Design review of a minibinder against ribosomal silencing factor RsfS

The starting design is a helical minibinder of 83 residues that lays its second and third helices against ribosomal silencing factor RsfS from Chloroflexota. All structures and outcomes here are computed, and none has been confirmed by experiment.

Target sequence: MNTRWRHSLDALELARHIVDVVEDNKAQDIVLLDLRPDTVIADFFVICNGSSDRQLRALTDYIREGLKEDYKVRPFAVEGKPESGWVLLDYGDVVVHIFTAEQREFYGLESLWGEVANVLLSIQ

Starting binder sequence: MKEEVKKAKEKIEELYEILKEIKKNKEKLSKNKKIKEYLKNYVDILDFQFRKVLEKPEEQIIKARKILEKLMEKFLKLLEENQ

A model of the two together, with the target as the first chain:
């Protein structure tokens, strides 16, 4: 039990749930980053790959629908385009980055974030 | 602390002004159509991140400056490498 009185969603619980959603829907190379205490943009990043722009769109939809149903939570913003290979979902304390593999390599941002964050989870 | 926050905010605003100038010329980011679209998407996401940070309480801005600076530096490097 996260605490004896857990009746509200915290950021880590939300981030882990998003990991479950994307894993269940066949995202690849899933990484959960802890940005605390150096965070400002978010407490956690969830980073994963989809195999195509269509899967990026599907993963975006699975996350949005799942969190709406399970937690009544909507994103503050969805930025980027699946056809450009990088979509960002902003849930406040949790930010989700969905890439195609080619774009994840092209942008090269994970190594940069790794310099300021701790990896909590990595699923191939 | 107040001076540190002021300097961080000034740096973020300086970087955001540079990004806004780049955004005006998004169609010139690369002659390669595919690379241009990748860089345009980066610009849009980075613009969002700057706006999100600039709306936060000033106390949180110091750490944001470091992250935004690194994101901007990476973008400029990609731009240089993909002329």
């Amino acid at each position: 039990m996260n605490t004896r009185w857990r009746h509200s969603l915290d950021a880590l619980e939300l981030a882990r749930h998003i990991v479950d959603v994307v894993e269940d829907n066949k995202a690849q190379d899933i990484v959960l980053l802890d940005l605390r205490p150096d965070t400002v943009i978010a407490d956690f990043f969830v980073i994963c790959n989809g195999s195509s722009d269509r899967q990026l769109r599907a993963l975006t939809d699975y996350i949005r629908e799942g969190l709406k149903e399970d937690y009544k939570v909507r994103p503050f913003a969805v930025e980027g385009k699946p056809e450009s290979g990088w979509v960002l979902l902003d849930y406040g304390d949790v930010v989700v980055h969905i890439f195609t593999a080619e774009q994840r390599e092209f942008y090269g941002l994970e190594s940069l974030w790794g310099e300021v964050a701790n990896v909590l989870l990595s699923i191939q | 602390m107040k001076e540190e926050v002021k300097k961080a905010k000034e740096k973020i605003e300086e970087l955001y002004e540079i990004l806004k100038e780049i955004k005006k010329n998004k169609e010139k980011l690369s002659k390669n159509k595919k690379i241009k679209e990748y860089l345009k998407n980066y610009v849009d996401i980075l613009d969002f991140q700057f706006r999100k940070v600039l709306e936060k309480p000033e106390e949180q801005i110091i750490k944001a400056r470091k992250i935004l600076e690194k994101l901007m530096e990476k973008f400029l490097k990609l731009l240089e490498e993909n002329q």

The binder's second helix runs from the target's helical Gln103, Phe106 and Tyr107 across a sheet bearing Glu79, Trp86, Leu88 and Asp90. The third helix returns from the target's loop at Val40 and Ile41, passing its Leu112 and Glu115. Every replacement is in the binder, and each variant is compared with the incumbent, the best design so far.

1. Tyrosine 38 to valine and glutamine 49 to aspartate, in the second helix, accompany isoleucine 67 to valine in the third. Tyr38 hydrogen-bonds to target Gln103 and rests on Phe106, Gln49 grazes target Ile41, Leu88 and His97, and Ile67 meets target Ile41. The set is predicted to underperform the incumbent by a wide margin and is dropped. No reliable pose emerges. Lost packing or a charge near nonpolar residues could be responsible, but the replacements cannot be separated.

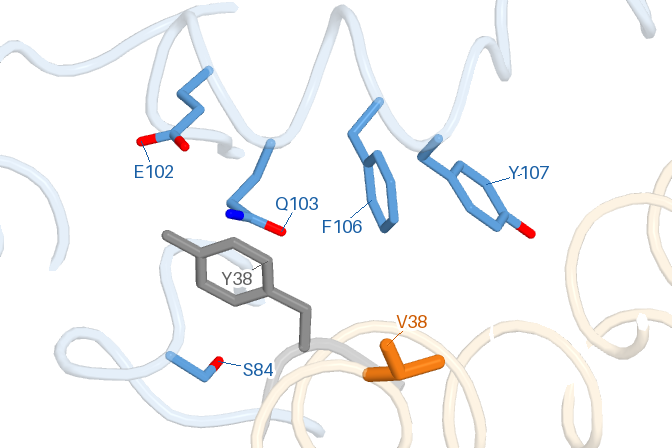
Tyrosine 38 to valine is shown near target Gln103, Phe106 and Tyr107, with the old side chain gray, the new one orange and the target's residues blue. The close-ups each come from a single predicted structure, whose polar contacts are dashed; the text counts only contacts that most of the models share.

2. Asparagine 41 to histidine alters a second-helix residue that touches target Ser84 and hydrogen-bonds to the backbone of target Lys81 and Trp86. Predicted binding is down against the incumbent, which stays. The variant cannot be placed with confidence, perhaps because a ring cannot reproduce the small amide's hydrogen bonds.

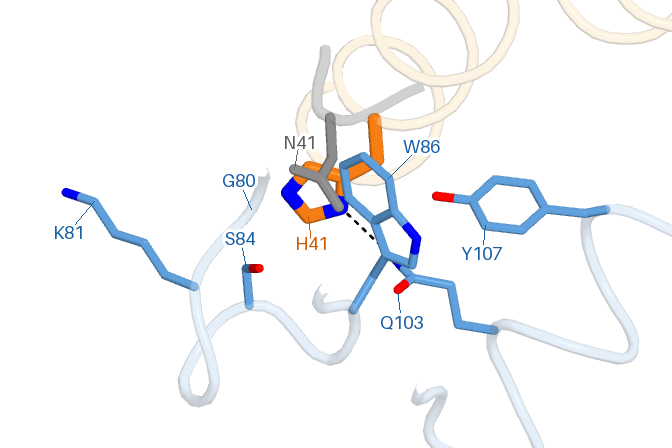
Asparagine 41 to histidine is shown with target Lys81, Ser84 and Trp86.

3. Asparagine 41 to aspartate puts a charged group of similar size at the same backbone contacts. Judged against the incumbent, it confers diminished predicted binding, so Asn41 remains. The pose is again uncertain. Aspartate's side chain cannot donate hydrogen bonds, which suggests that the amide matters here.

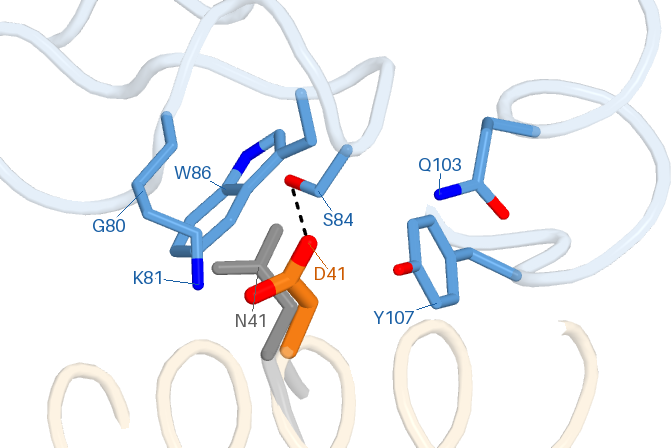
Asparagine 41 to aspartate appears beside target Lys81, Ser84 and Trp86.

4. Glutamine 49 to arginine lengthens a side chain that only brushes target Ile41, Leu88 and His97. The variant is expected to lose a great deal of affinity and is set aside. It has no dependable pose, plausibly because this largely nonpolar patch accommodates a charge poorly.

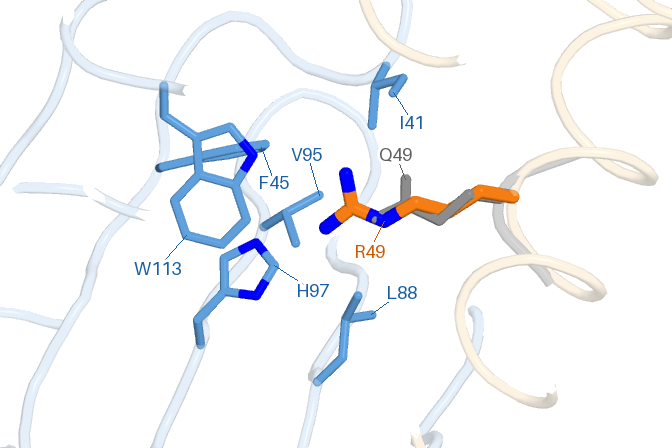
Glutamine 49 to arginine is laid onto the earlier design's pose, near target Ile41, Leu88 and His97.

5. Tyrosine 38 to methionine exchanges the ring lying on target Gln103 and Phe106 for a flexible chain. The modelled grip tightens, and this variant becomes the incumbent. Met38 gives up the hydrogen bond to target Gln103 but still rests on both residues and adds target Glu102. Binder Asn41 now hydrogen-bonds to target Ser84 and leans on Trp86. Methionine's flexibility may let the helix settle more comfortably.

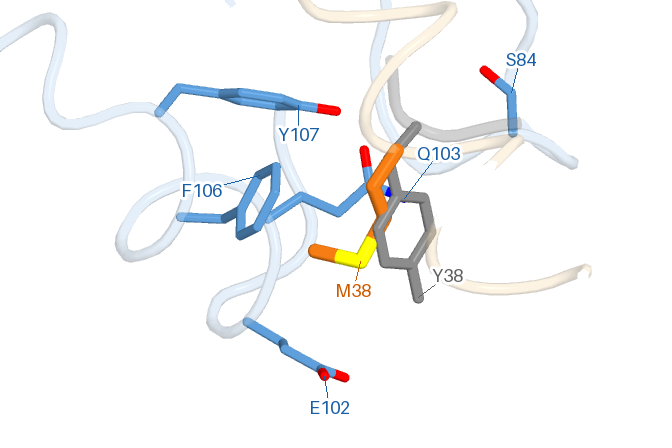
Tyrosine 38 to methionine is shown with target Glu102, Gln103 and Phe106.

6. Valine 5 to isoleucine enlarges a first-helix residue with no steady target contact. The binder's predicted hold is essentially unchanged, and Val5 stays. Ile5 also lies away from the target, which probably explains the indifference.

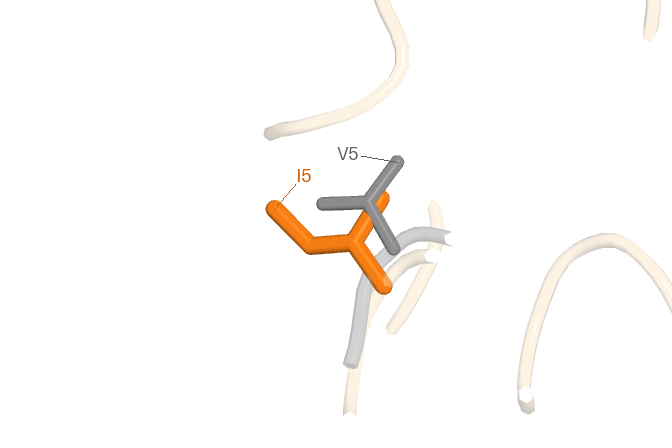
Valine 5 to isoleucine is shown with no target residue close enough to draw.

7. Phenylalanine 48 to asparagine changes a second-helix residue that, in the incumbent, covers Leu88, Asp90 and Val95 on the target's sheet. The variant is computed to underperform the incumbent severely and is dropped. Asn48 reaches only target Glu79. A small polar group apparently cannot stand in for a ring over this nonpolar surface.

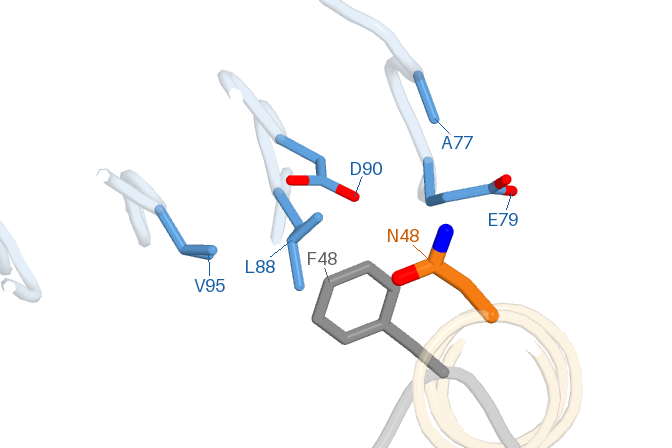
Phenylalanine 48 to asparagine appears with target Glu79, Leu88, Asp90 and Val95.

8. Isoleucine 45 to lysine affects a second-helix residue seated among the target's aromatic Trp86, Phe99 and Tyr107. Predicted binding is down, and the incumbent stands. Lys45 contacts target Glu79, Trp86 and Leu88 and hydrogen-bonds to the Trp86 backbone. Leaving the other two rings likely costs more than the new bond returns.

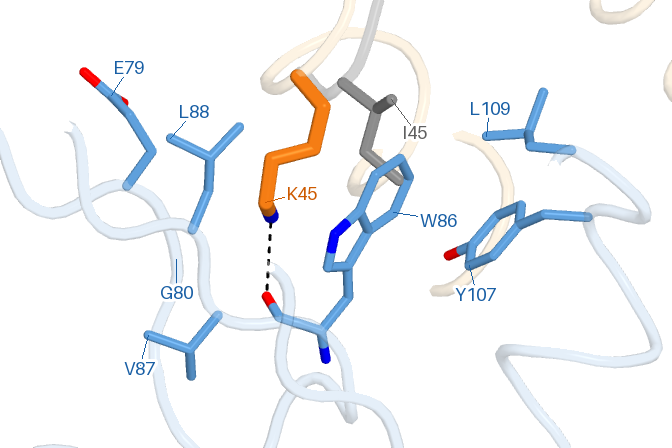
Isoleucine 45 to lysine is shown with target Glu79, Trp86, Leu88 and Tyr107.

9. Methionine 38 to leucine and lysine 52 to glutamine, in the second helix, join glutamine 60 to phenylalanine in the third. Met38 lies on target Glu102, Gln103 and Phe106, Lys52 touches target Ile41 and forms a salt bridge with Asp90, and Gln60 meets target Val40. Judged against the incumbent, the set confers weaker predicted binding and is not kept. The pose shifts, with Leu38 trading target Glu102 for Ser84 and Tyr107, Phe60 staying on target Val40, and Gln52 scarcely reaching target Asp90. The lost salt bridge is a plausible cause, though it is not isolated.

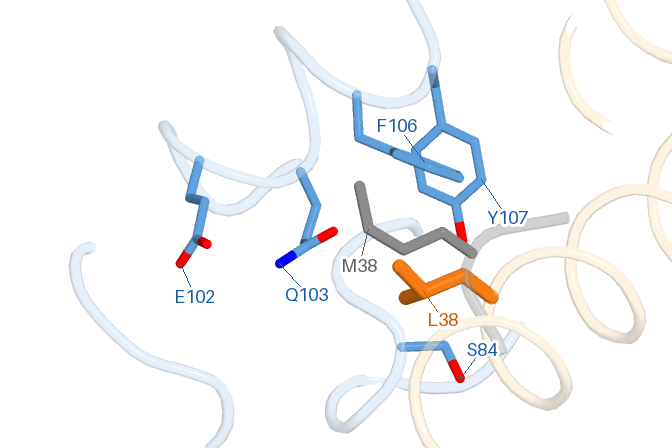
Methionine 38 to leucine appears among target Ser84, Gln103, Phe106 and Tyr107.

10. Glutamine 49 to valine and valine 53 to asparagine, in the second helix, come with isoleucine 61 to proline in the third. Gln49 now touches target Ile41 and hydrogen-bonds to Trp113, Val53 rests on target Val40 and Ile41, and Ile61 skims target Val40. The variant is expected to keep roughly the affinity of the incumbent, which stays. Val49 retains target Ile41, Asn53 retains target Val40, and Pro61 has no steady contact. New packing by binder Tyr42 and Ile45 on target Leu109 may offset the losses.

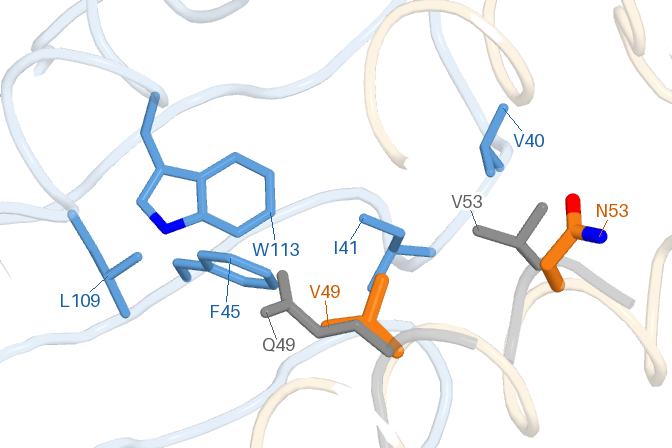
Glutamine 49 to valine and valine 53 to asparagine are shown with target Val40, Ile41 and Trp113.

11. Leucine 39 to proline changes a second-helix residue that leans on target Phe106. The modelled grip loosens sharply, so Leu39 remains. No trustworthy pose is found. Proline lacks the backbone hydrogen that a helix uses, and probably distorts the stretch carrying binder Met38 and Asn41.

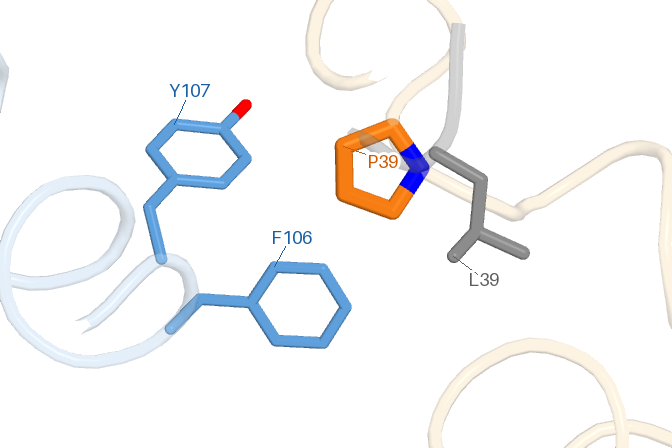
Leucine 39 to proline is laid onto the earlier design's pose, beside target Phe106 and Tyr107.

12. Valine 53 to lysine alters the residue resting on Val40 and Ile41 of the target's loop. The binder's predicted hold is much weaker, and Val53 stays. Lys53 only grazes target Val40, and binder Gln49 loses its hydrogen bond to target Trp113. Since asparagine is tolerated here alongside other replacements, lysine's length or charge seems a likelier cause than polarity alone.

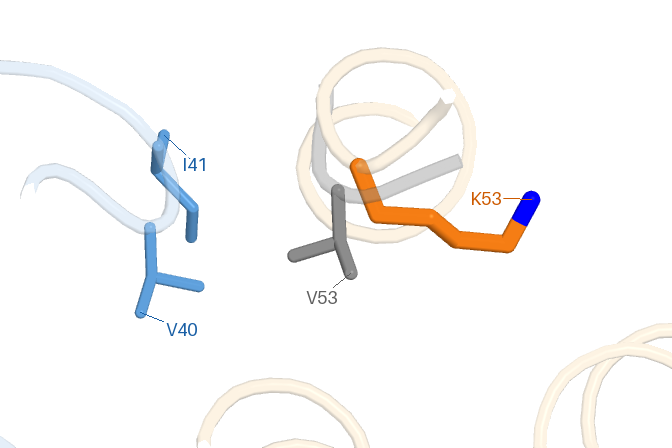
Valine 53 to lysine appears with target Val40 and Ile41.

13. Arginine 51 to glutamate reverses the charge of a second-helix residue that forms a salt bridge with target Glu79. The variant is predicted to underperform the incumbent and is dropped. Glu51 finds no steady partner and the pose shifts, consistent with an attraction turning into repulsion.

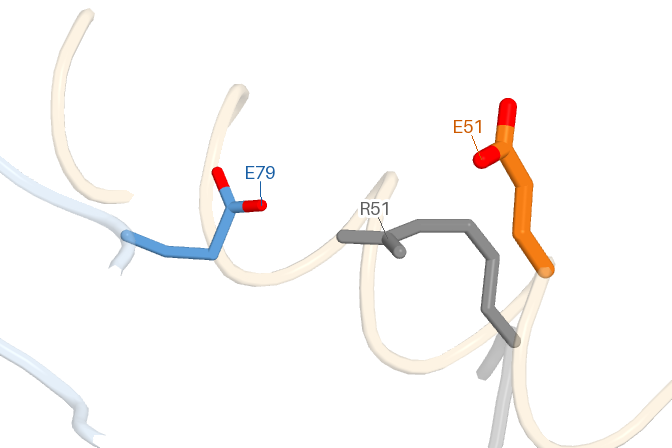
Arginine 51 to glutamate is shown with target Glu79.

14. Isoleucine 45 to methionine places a longer, unbranched chain among target Trp86, Phe99 and Tyr107. Computed binding is down against the incumbent, so Ile45 remains. Met45 keeps those partners and adds target His97 and Leu109, while binder Tyr42 leaves target Phe106 and binder Lys74 loses a hydrogen bond to the target's Tyr107 backbone. The contacts do not clearly explain the result, though isoleucine's compact, branched shape may fit better.

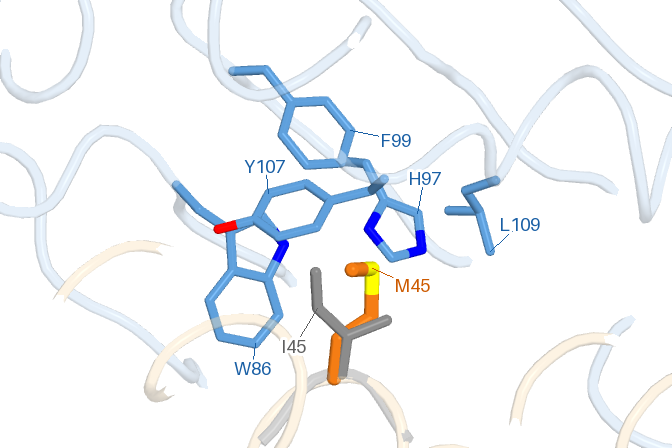
Isoleucine 45 to methionine appears among target Trp86, His97, Phe99, Tyr107 and Leu109.

15. Glutamine 49 to tyrosine puts a ring where the amide touches target Ile41 and hydrogen-bonds to Trp113. Judged against the incumbent, it confers improved predicted binding and is carried forward with Met38. Tyr49 nestles against target Ile41, Phe45, His97 and Trp113 and hydrogen-bonds to His97. The ring likely fills space that glutamine leaves open, offering a polar tip without arginine's charge.

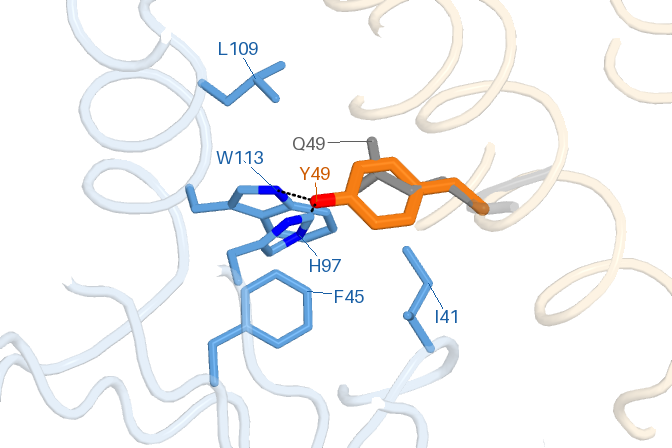
Glutamine 49 to tyrosine is shown with target Ile41, Phe45, His97 and Trp113.

16. Lysine 56 to methionine, in the loop after the second helix, accompanies leucine 71 to aspartate and leucine 78 to lysine in the third. The old residues touch target Val40, Leu112 and Phe106, respectively. The variant is expected to gain affinity and becomes the incumbent. All three contacts persist, while Asp71 adds a hydrogen bond to target Tyr107 and Lys78 adds one to the target's Phe106 backbone. Binder Tyr49 also bonds to target Tyr107. This polar network may explain the gain, but no single replacement can be credited.

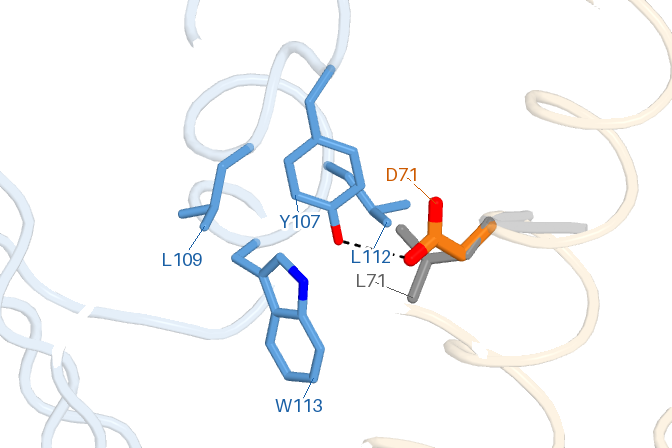
Leucine 71 to aspartate appears with target Tyr107, Leu109, Leu112 and Trp113.

The best design is variant 16, which carries Met38, Tyr49, Met56, Asp71 and Lys78. Its modelled interface is confident, and it is predicted to bind far better than the starting design.

Final binder sequence: MKEEVKKAKEKIEELYEILKEIKKNKEKLSKNKKIKEMLKNYVDILDFYFRKVLEMPEEQIIKARKILEKDMEKFLKKLEENQ

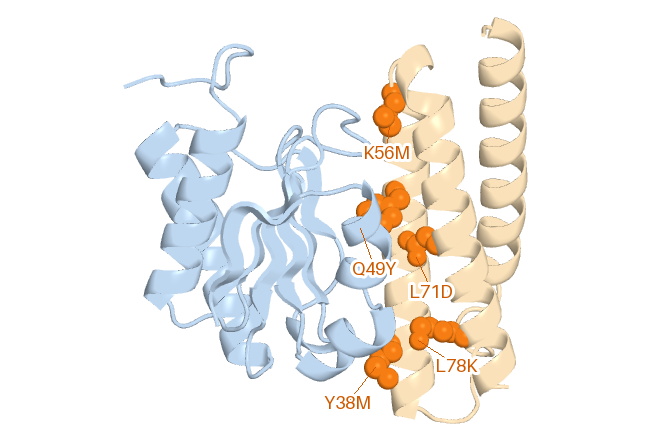
The final complex shows the target in pale blue and the binder in pale orange, with side chains that differ from the start as orange spheres.

The predictions favor a binder whose second helix presents a largely nonpolar center. That means isoleucine at 45 among target Trp86, Phe99 and Tyr107, phenylalanine at 48 over target Leu88 and Val95, tyrosine at 49 between target Phe45, His97 and Trp113, and a small uncharged residue at 53 beside target Ile41. Methionine suits position 38, against target Gln103 and Phe106.

Around that center they favor matched polar groups: binder Asn41 by target Ser84, binder Arg51 opposite target Glu79 and, less certainly, binder Lys52 opposite target Asp90. The binder's Met56, Asp71 and Lys78 are supported only as a set. The predictions disfavor positive charges at binder positions 45, 49 and 53, a negative charge at 51, histidine or aspartate at 41, a small polar residue at 48 and proline at 39. They also prefer isoleucine to methionine at 45, even though methionine touches more of the target.